# Designing a minibinder against a Lysinibacillus DUF2164 protein

This site on a DUF2164 family protein from Lysinibacillus poses a problem of mixed chemistry. Its helices expose aliphatic and aromatic side chains alongside acids and amides. A binder has to cover the oily surface while leaving each polar group either a partner or access to water.

Target sequence: MIFSLGVRFVLKNFTDDQIQFILGEIQNYYLNERNEKISTNEANKVLEFFNYSIAPFFYNAILNDVIELVERQYSQLSGEIVNLQKMSMKETIKN

The starting binder, 65 residues long: NPLSPEGLSPKEQERQRTIAIYSREFLISVHREVINGEAGIDLSDEKKQILRDEIADLKAEIAAL

Modelled complex:
């Protein structure tokens, strides 16, 4: 029970089709990279471990990237407004 | 197709397309969580609109895949 928070954050963002694709990717990794065929149930245990132990760190990193994107876009927009004001002053002086 | 890596089998090209679509859908979901306040991050309406515009860009990228 105490570990369900990480699963709730990650798994709530995935559809059933996306989950089935990810399970297939885990099975492909074991087969192609480790020469080991694992069942869907074994792949699901790997996914549970990832969601419980690892995914919260990646989710937090993604949140930081989203906020950084917003701050960059907001700063860029402010700079464009200043440039337009300077261009308008140049047109007034030129005439 | 500028979105398909050269030299990959048709099956591998489709796998890469699926990854590109599903990862963008996940990122859209994260953007929505931030907009809706579900991530505990308080943003101004102007900054939320930037996130909505980014969602629109991600959807356009999916449509091009």
């Amino acid at each position: 029970m105490i570990f369900s928070l990480g699963v709730r954050f990650v798994l709530k963002n995935f559809t059933d089709d996306q989950i089935q694709f990810i399970l297939g990717e885990i099975q492909n990794y074991y087969l192609n990279e480790r020469n080991e065929k694992i069942s869907t149930n074994e792949a699901n245990k790997v996914l549970e471990f990832f969601n419980y132990s690892i995914a919260p760190f990646f989710y937090n990193a993604i949140l930081n990237d989203v906020i950084e994107l917003v701050e960059r876009q907001y700063s860029q927009l402010s700079g464009e407004i200043v440039n337009l004001q300077k261009m308008s002053m140049k047109e007034t002086i030129k005439n | 197709n500028p979105l398909s890596p050269e030299g990959l089998s048709p099956k591998e090209q489709e796998r890469q397309r699926t990854i590109a679509i599903y990862s963008r859908e996940f990122l859209i979901s994260v953007h929505r969580e931030v907009i809706n306040g579900e991530a505990g991050i308080d943003l101004s309406d102007e900054k939320k609109q930037i996130l909505r515009d980014e969602i629109a860009d991600l959807k356009a990228e999916i449509a091009a895949l």

Two binder helices and the loop between them meet the target. Each trial mutates the baseline, meaning the best design so far. All structures and outcomes here are inferred by computation, not measured. Target residues are always labelled as such, and all others belong to the binder.

## Trial 1: F26->V/K47->F

With F26->V/K47->F, predicted affinity is much lower. In helix 1, F26 rests against target N13, F14 and I62, whereas valine reaches only target F14. In helix 2, phenylalanine keeps K47's contacts with target V70 and Y74 but cannot form its salt bridge to target E71. Either loss could explain the drop.

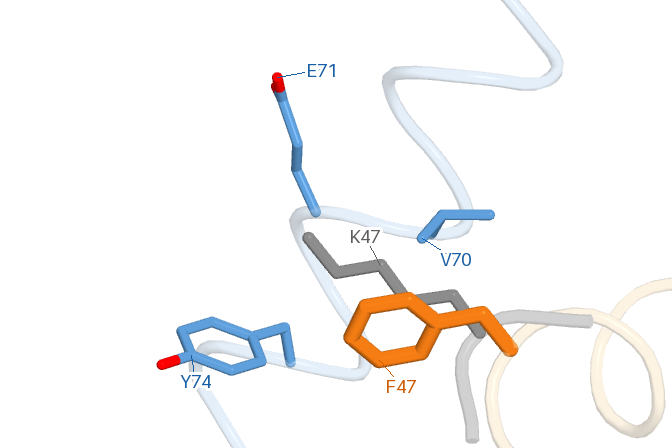
K47->F beside target V70, E71 and Y74, with the old side chain gray, the new one orange and target residues blue. Here and below, any dashes link polar atoms that lie close in one sampled model; the text follows the consensus of the predictions, so the two can differ.

## Trial 2: I41->M/E46->F

The calculation is essentially indifferent to I41->M/E46->F. Methionine in the loop keeps the contact with target I67 and adds target L63. In helix 2, E46 only grazes target Y74, while phenylalanine lies against target Y74 and L77. The extra hydrophobic contact brings no net benefit, so the starting design remains the baseline.

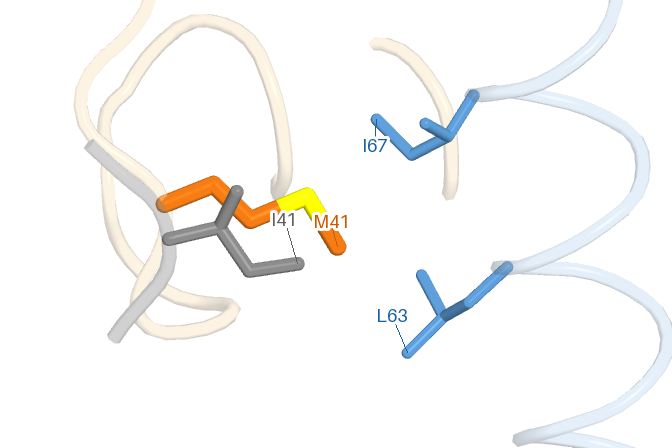
I41->M with target L63 and I67.

## Trial 3: H31->Y/E46->R

H31->Y/E46->R is predicted to boost binding. Tyrosine in helix 1 sits on target V66, as histidine does, and arginine makes fuller contact with target Y74 than glutamate. Elsewhere, L51 gains target V66 and V30 loses target I62. Arginine often pairs well with aromatic rings, but neither mutation can be credited alone. Both enter the baseline.

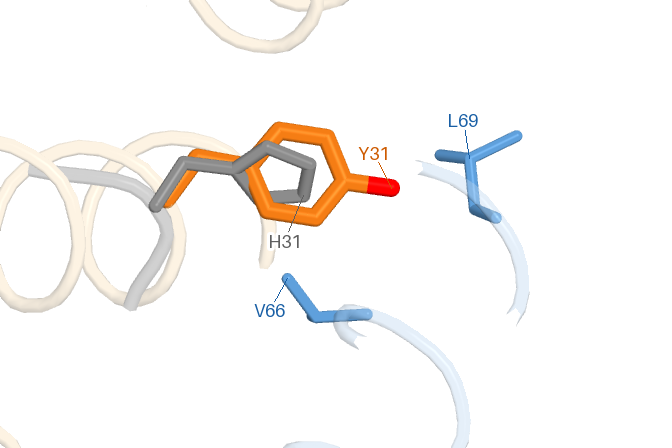
H31->Y with target V66 and L69.

## Trial 4: V34->W/K47->W

The calculation strongly disfavors V34->W/K47->W. In the baseline, V34 of helix 1 lightly brushes target L63 and V66, and K47 pairs with target E71. The variant cannot be placed reliably, so its contacts are unknown. Two bulky indoles may be hard to accommodate, and tryptophan has no charge to sustain the salt bridge.

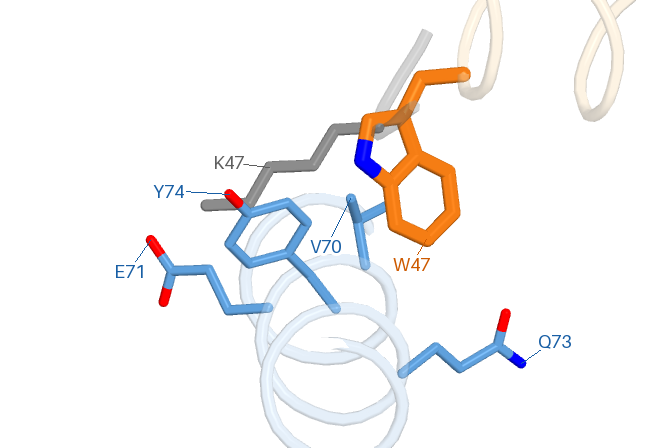
K47->W with target V70, E71, Q73 and Y74.

## Trial 5: E25->Q/Y31->E

Predicted affinity is about the same with E25->Q/Y31->E, and the baseline stands. Glutamine at binder position 25 preserves the hydrogen bond to target Q18, suggesting that this bond needs no charge. Glutamate at 31 still touches target V66, so an aromatic ring seems dispensable there.

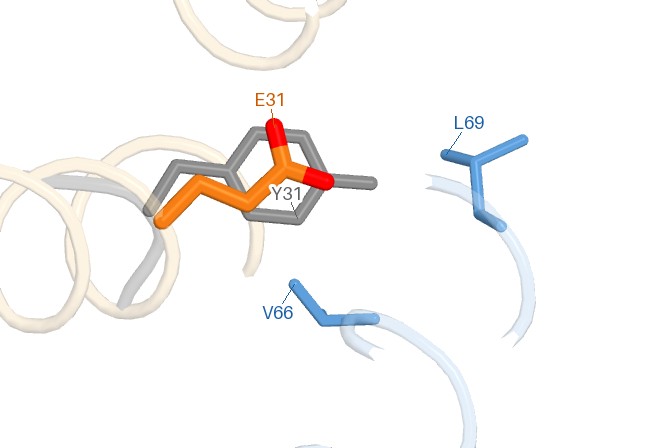
Y31->E with target V66 and L69.

## Trial 6: V34->I/L51->F

V34->I/L51->F is predicted to diminish binding sharply. In the baseline, L51 of helix 2 nestles against target V66 and V70, and V34 also lies near target V66. No dependable arrangement emerges for the variant. Both mutations stay hydrophobic but add volume, which may crowd this shared patch.

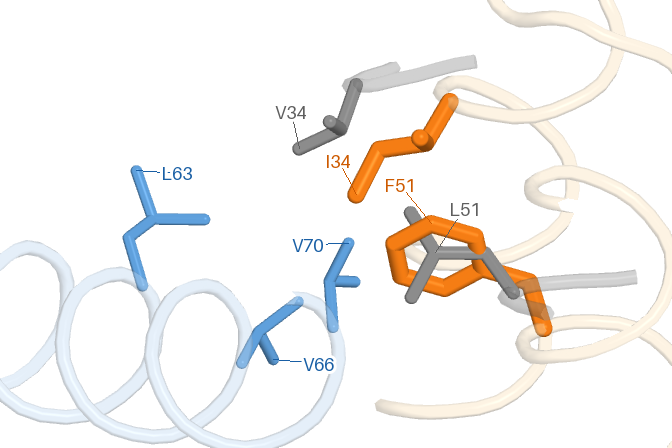
V34->I/L51->F with target L63, V66 and V70.

## Trial 7: V30->A/Y31->R

Predicted affinity falls far below the baseline with V30->A/Y31->R. V30 leans on target Y59, which alanine scarcely reaches, while arginine retains the contact of position 31 with target V66. Loop residues A39 and I41 both lose target L63. Thinner hydrophobic packing is a plausible cause, though the new charge may contribute.

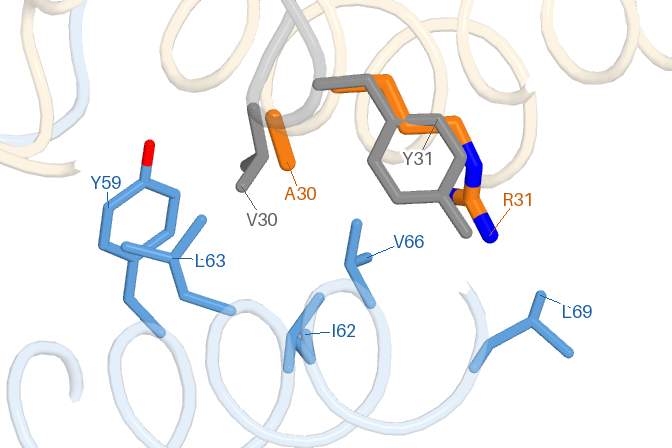
V30->A/Y31->R with target Y59, I62, L63, V66 and L69.

## Trial 8: R15->A/E25->H

R15->A/E25->H is disfavored by the calculation. R15, in helix 1, forms a salt bridge with target E25, whereas alanine touches target F21 instead. The binder's own E25 hydrogen-bonds to target Q18, which histidine hardly contacts. Two polar links disappear together, and their costs cannot be separated.

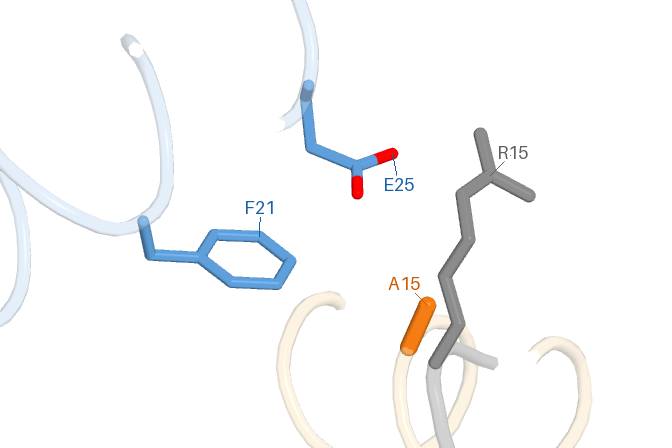
R15->A with target F21 and E25.

## Trial 9: R15->K/V30->Y

For R15->K/V30->Y, predicted affinity is much lower. The modelled complex is too uncertain to yield contacts. Lysine keeps the positive charge that R15 offers target E25, though with shorter reach, and tyrosine needs far more room than V30 occupies against target Y59. Crowding is a reasonable but unproven explanation.

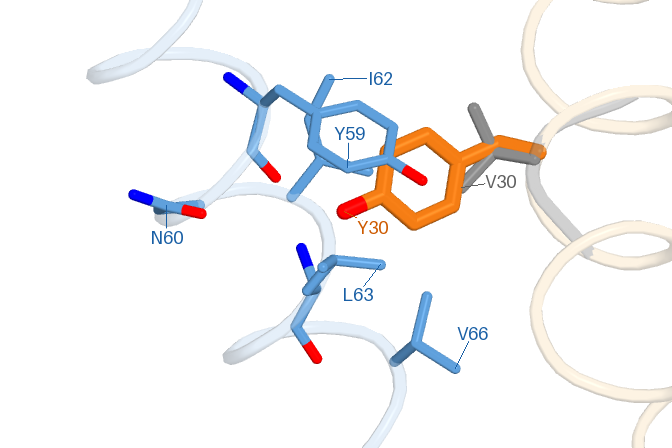
V30->Y, laid onto the earlier design's pose, with target Y59, N60, I62, L63 and V66.

## Trial 10: E25->S/L27->I

E25->S/L27->I is predicted to diminish binding. Serine at binder position 25 loses the hydrogen bond to target Q18, while position 27 in helix 1 only skims target I62 before and after. Because glutamate and glutamine both make that bond, serine is probably too short, although isoleucine's branching could also affect the helix.

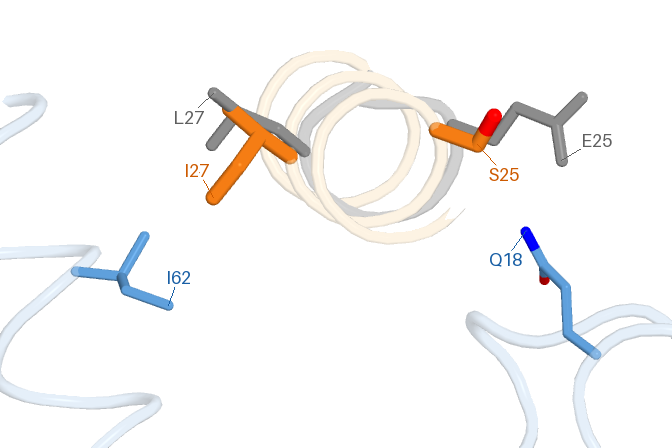
E25->S/L27->I with target Q18 and I62.

## Trial 11: R15->H/T18->Q

Predicted affinity is lower with R15->H/T18->Q. Histidine touches target F21 and E25, but a hydrogen bond replaces arginine's salt bridge. Glutamine at binder position 18 stays on target F21, as threonine does. Histidine is mostly uncharged at neutral pH, so it may be a poorer partner for the target's acid.

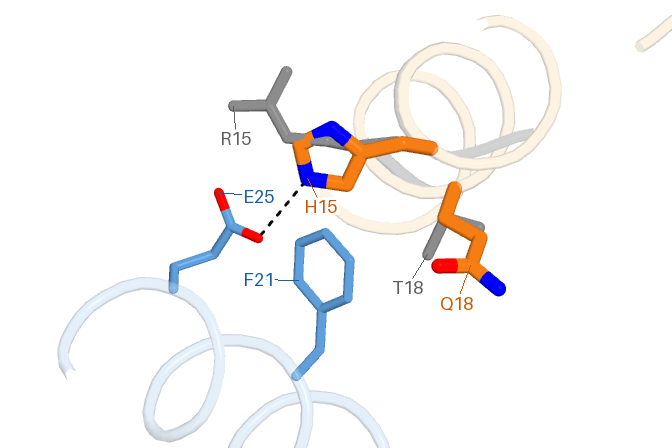
R15->H/T18->Q with target F21 and E25.

## Trial 12: R15->M/I50->R

R15->M/I50->R is heavily disfavored by the calculation. No trustworthy binding geometry results, so only the old contacts offer clues. Methionine cannot form R15's salt bridge to target E25. Arginine brings a charge to the spot where I50, in helix 2, fits against target V70, Q73 and Y74. Either could be costly.

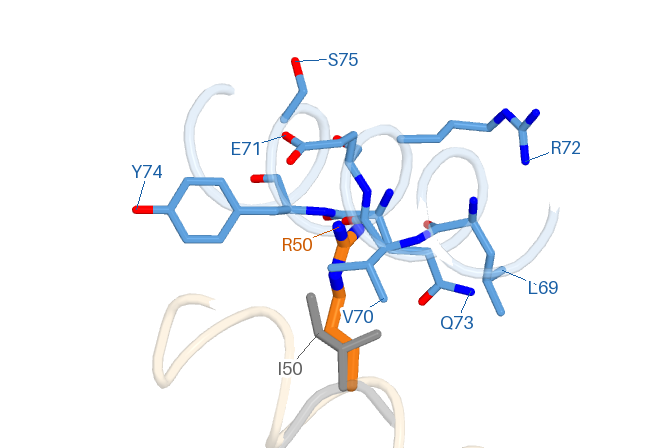
I50->R, laid onto the earlier design's pose, with target L69, V70, E71, R72, Q73, Y74 and S75.

## Trial 13: L43->I/I50->L

The isomer swaps L43->I/I50->L lower predicted affinity. Loop position 43 goes from a marginal touch on target V70 to no consistent contact. Leucine at 50 keeps target Q73 and Y74 but also loses target V70. Size is unchanged, so the placement of a branch appears to matter near this valine.

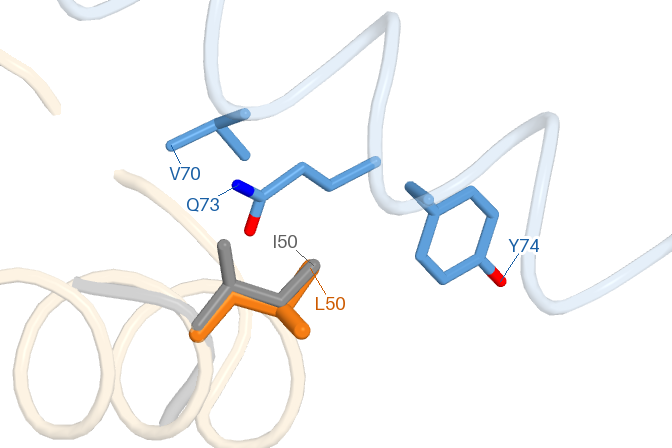
I50->L with target V70, Q73 and Y74.

## Trial 14: R46->P/L58->K

Predicted affinity is higher with R46->P/L58->K, and both mutations join the baseline. Proline lies against target Y74, as arginine does, and position 58 has no lasting target contact in either form. The contacts do not explain the gain. Proline might stiffen the beginning of helix 2, or lysine might suit a position away from the interface.

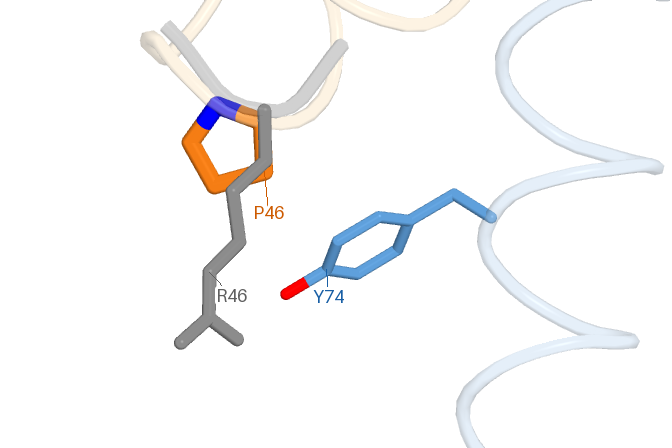
R46->P with target Y74.

## Trial 15: K47->E/E54->Y

The calculation disfavors K47->E/E54->Y. Glutamate at 47 keeps target V70 but loses target Y74 and the salt bridge to target E71. In helix 2, tyrosine preserves E54's contact with target L69 and its hydrogen bond to target Q73. The charge reversal is the likelier cause, since it puts two acids near each other.

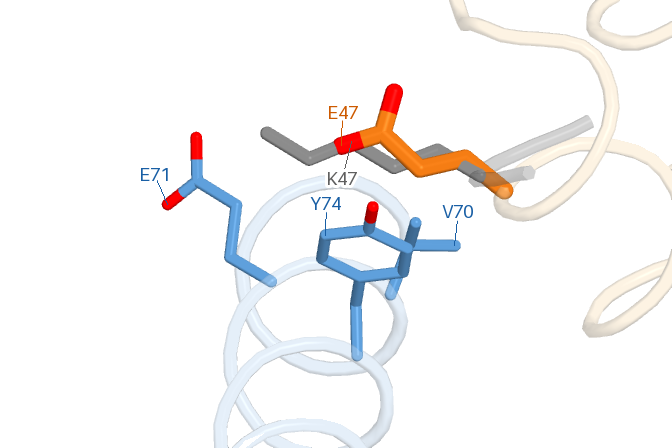
K47->E with target V70, E71 and Y74.

## Trial 16: E33->K/I50->R

E33->K/I50->R is predicted to diminish binding greatly. E33, in helix 1, hydrogen-bonds to target N13 and Y59, and lysine keeps only the first bond. Arginine at 50 trades target Y74 for target L69, while E54 loses its hydrogen bond to target Q73. Both trials containing I50->R fare badly, though neither isolates it.

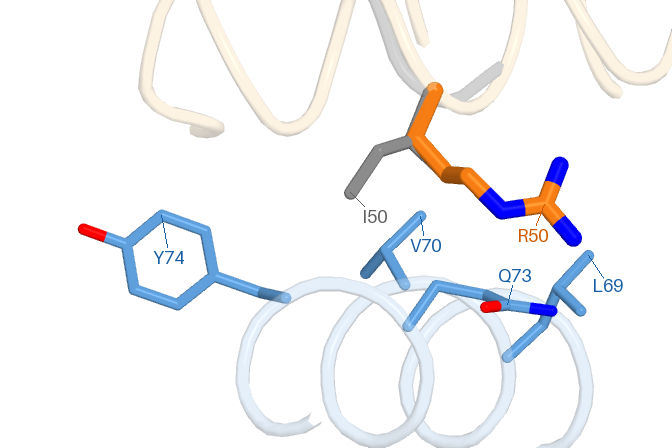
I50->R with target L69, V70, Q73 and Y74.

## The final design

The best design comes from trial 14 and carries H31->Y/E46->P/L58->K relative to the start. Its predicted affinity is much higher than the starting binder's, and its interface is modelled with confidence.

Final sequence: NPLSPEGLSPKEQERQRTIAIYSREFLISVYREVINGEAGIDLSDPKKQILRDEIADKKAEIAAL

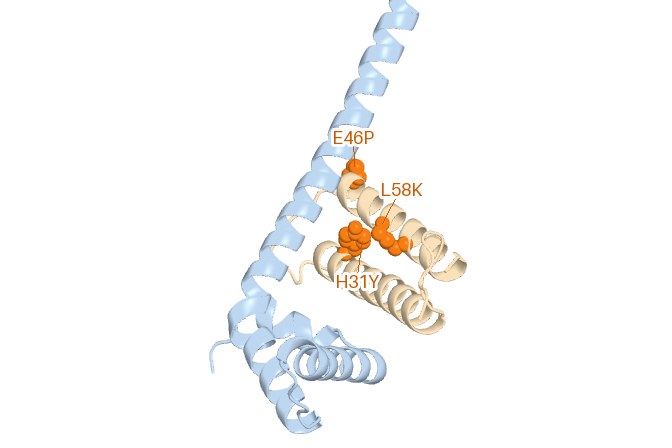
The final complex, with the target pale blue, the binder pale orange and side chains that differ from the start as orange spheres.

## What this target wants from a binder

The predictions favor a closely fitted hydrophobic core, though paired mutations make each position's role an inference. Y22 covers target F21, F26 meets target F14, and V30 meets target Y59. The loop's A39 and I41 cover target L63 and I67 between them, while I50 and L51 share target V70.

Around this core, the calculation prefers arginine at 15 for target E25 and lysine at 47 for target E71. It also favors hydrogen-bond partners with enough reach: glutamate or glutamine at binder position 25 for target Q18, and glutamate at 33 for target N13 and Y59. Positions 31 and 46 accept varied side chains, with tyrosine and proline in the best design, alongside lysine at 58.

The predictions argue against removing either salt bridge, shrinking F26, resizing V30, adding bulk at 34 and 51, or replacing I50 with leucine or arginine. Shape and charge pairing appear to count for more here than added hydrophobic surface.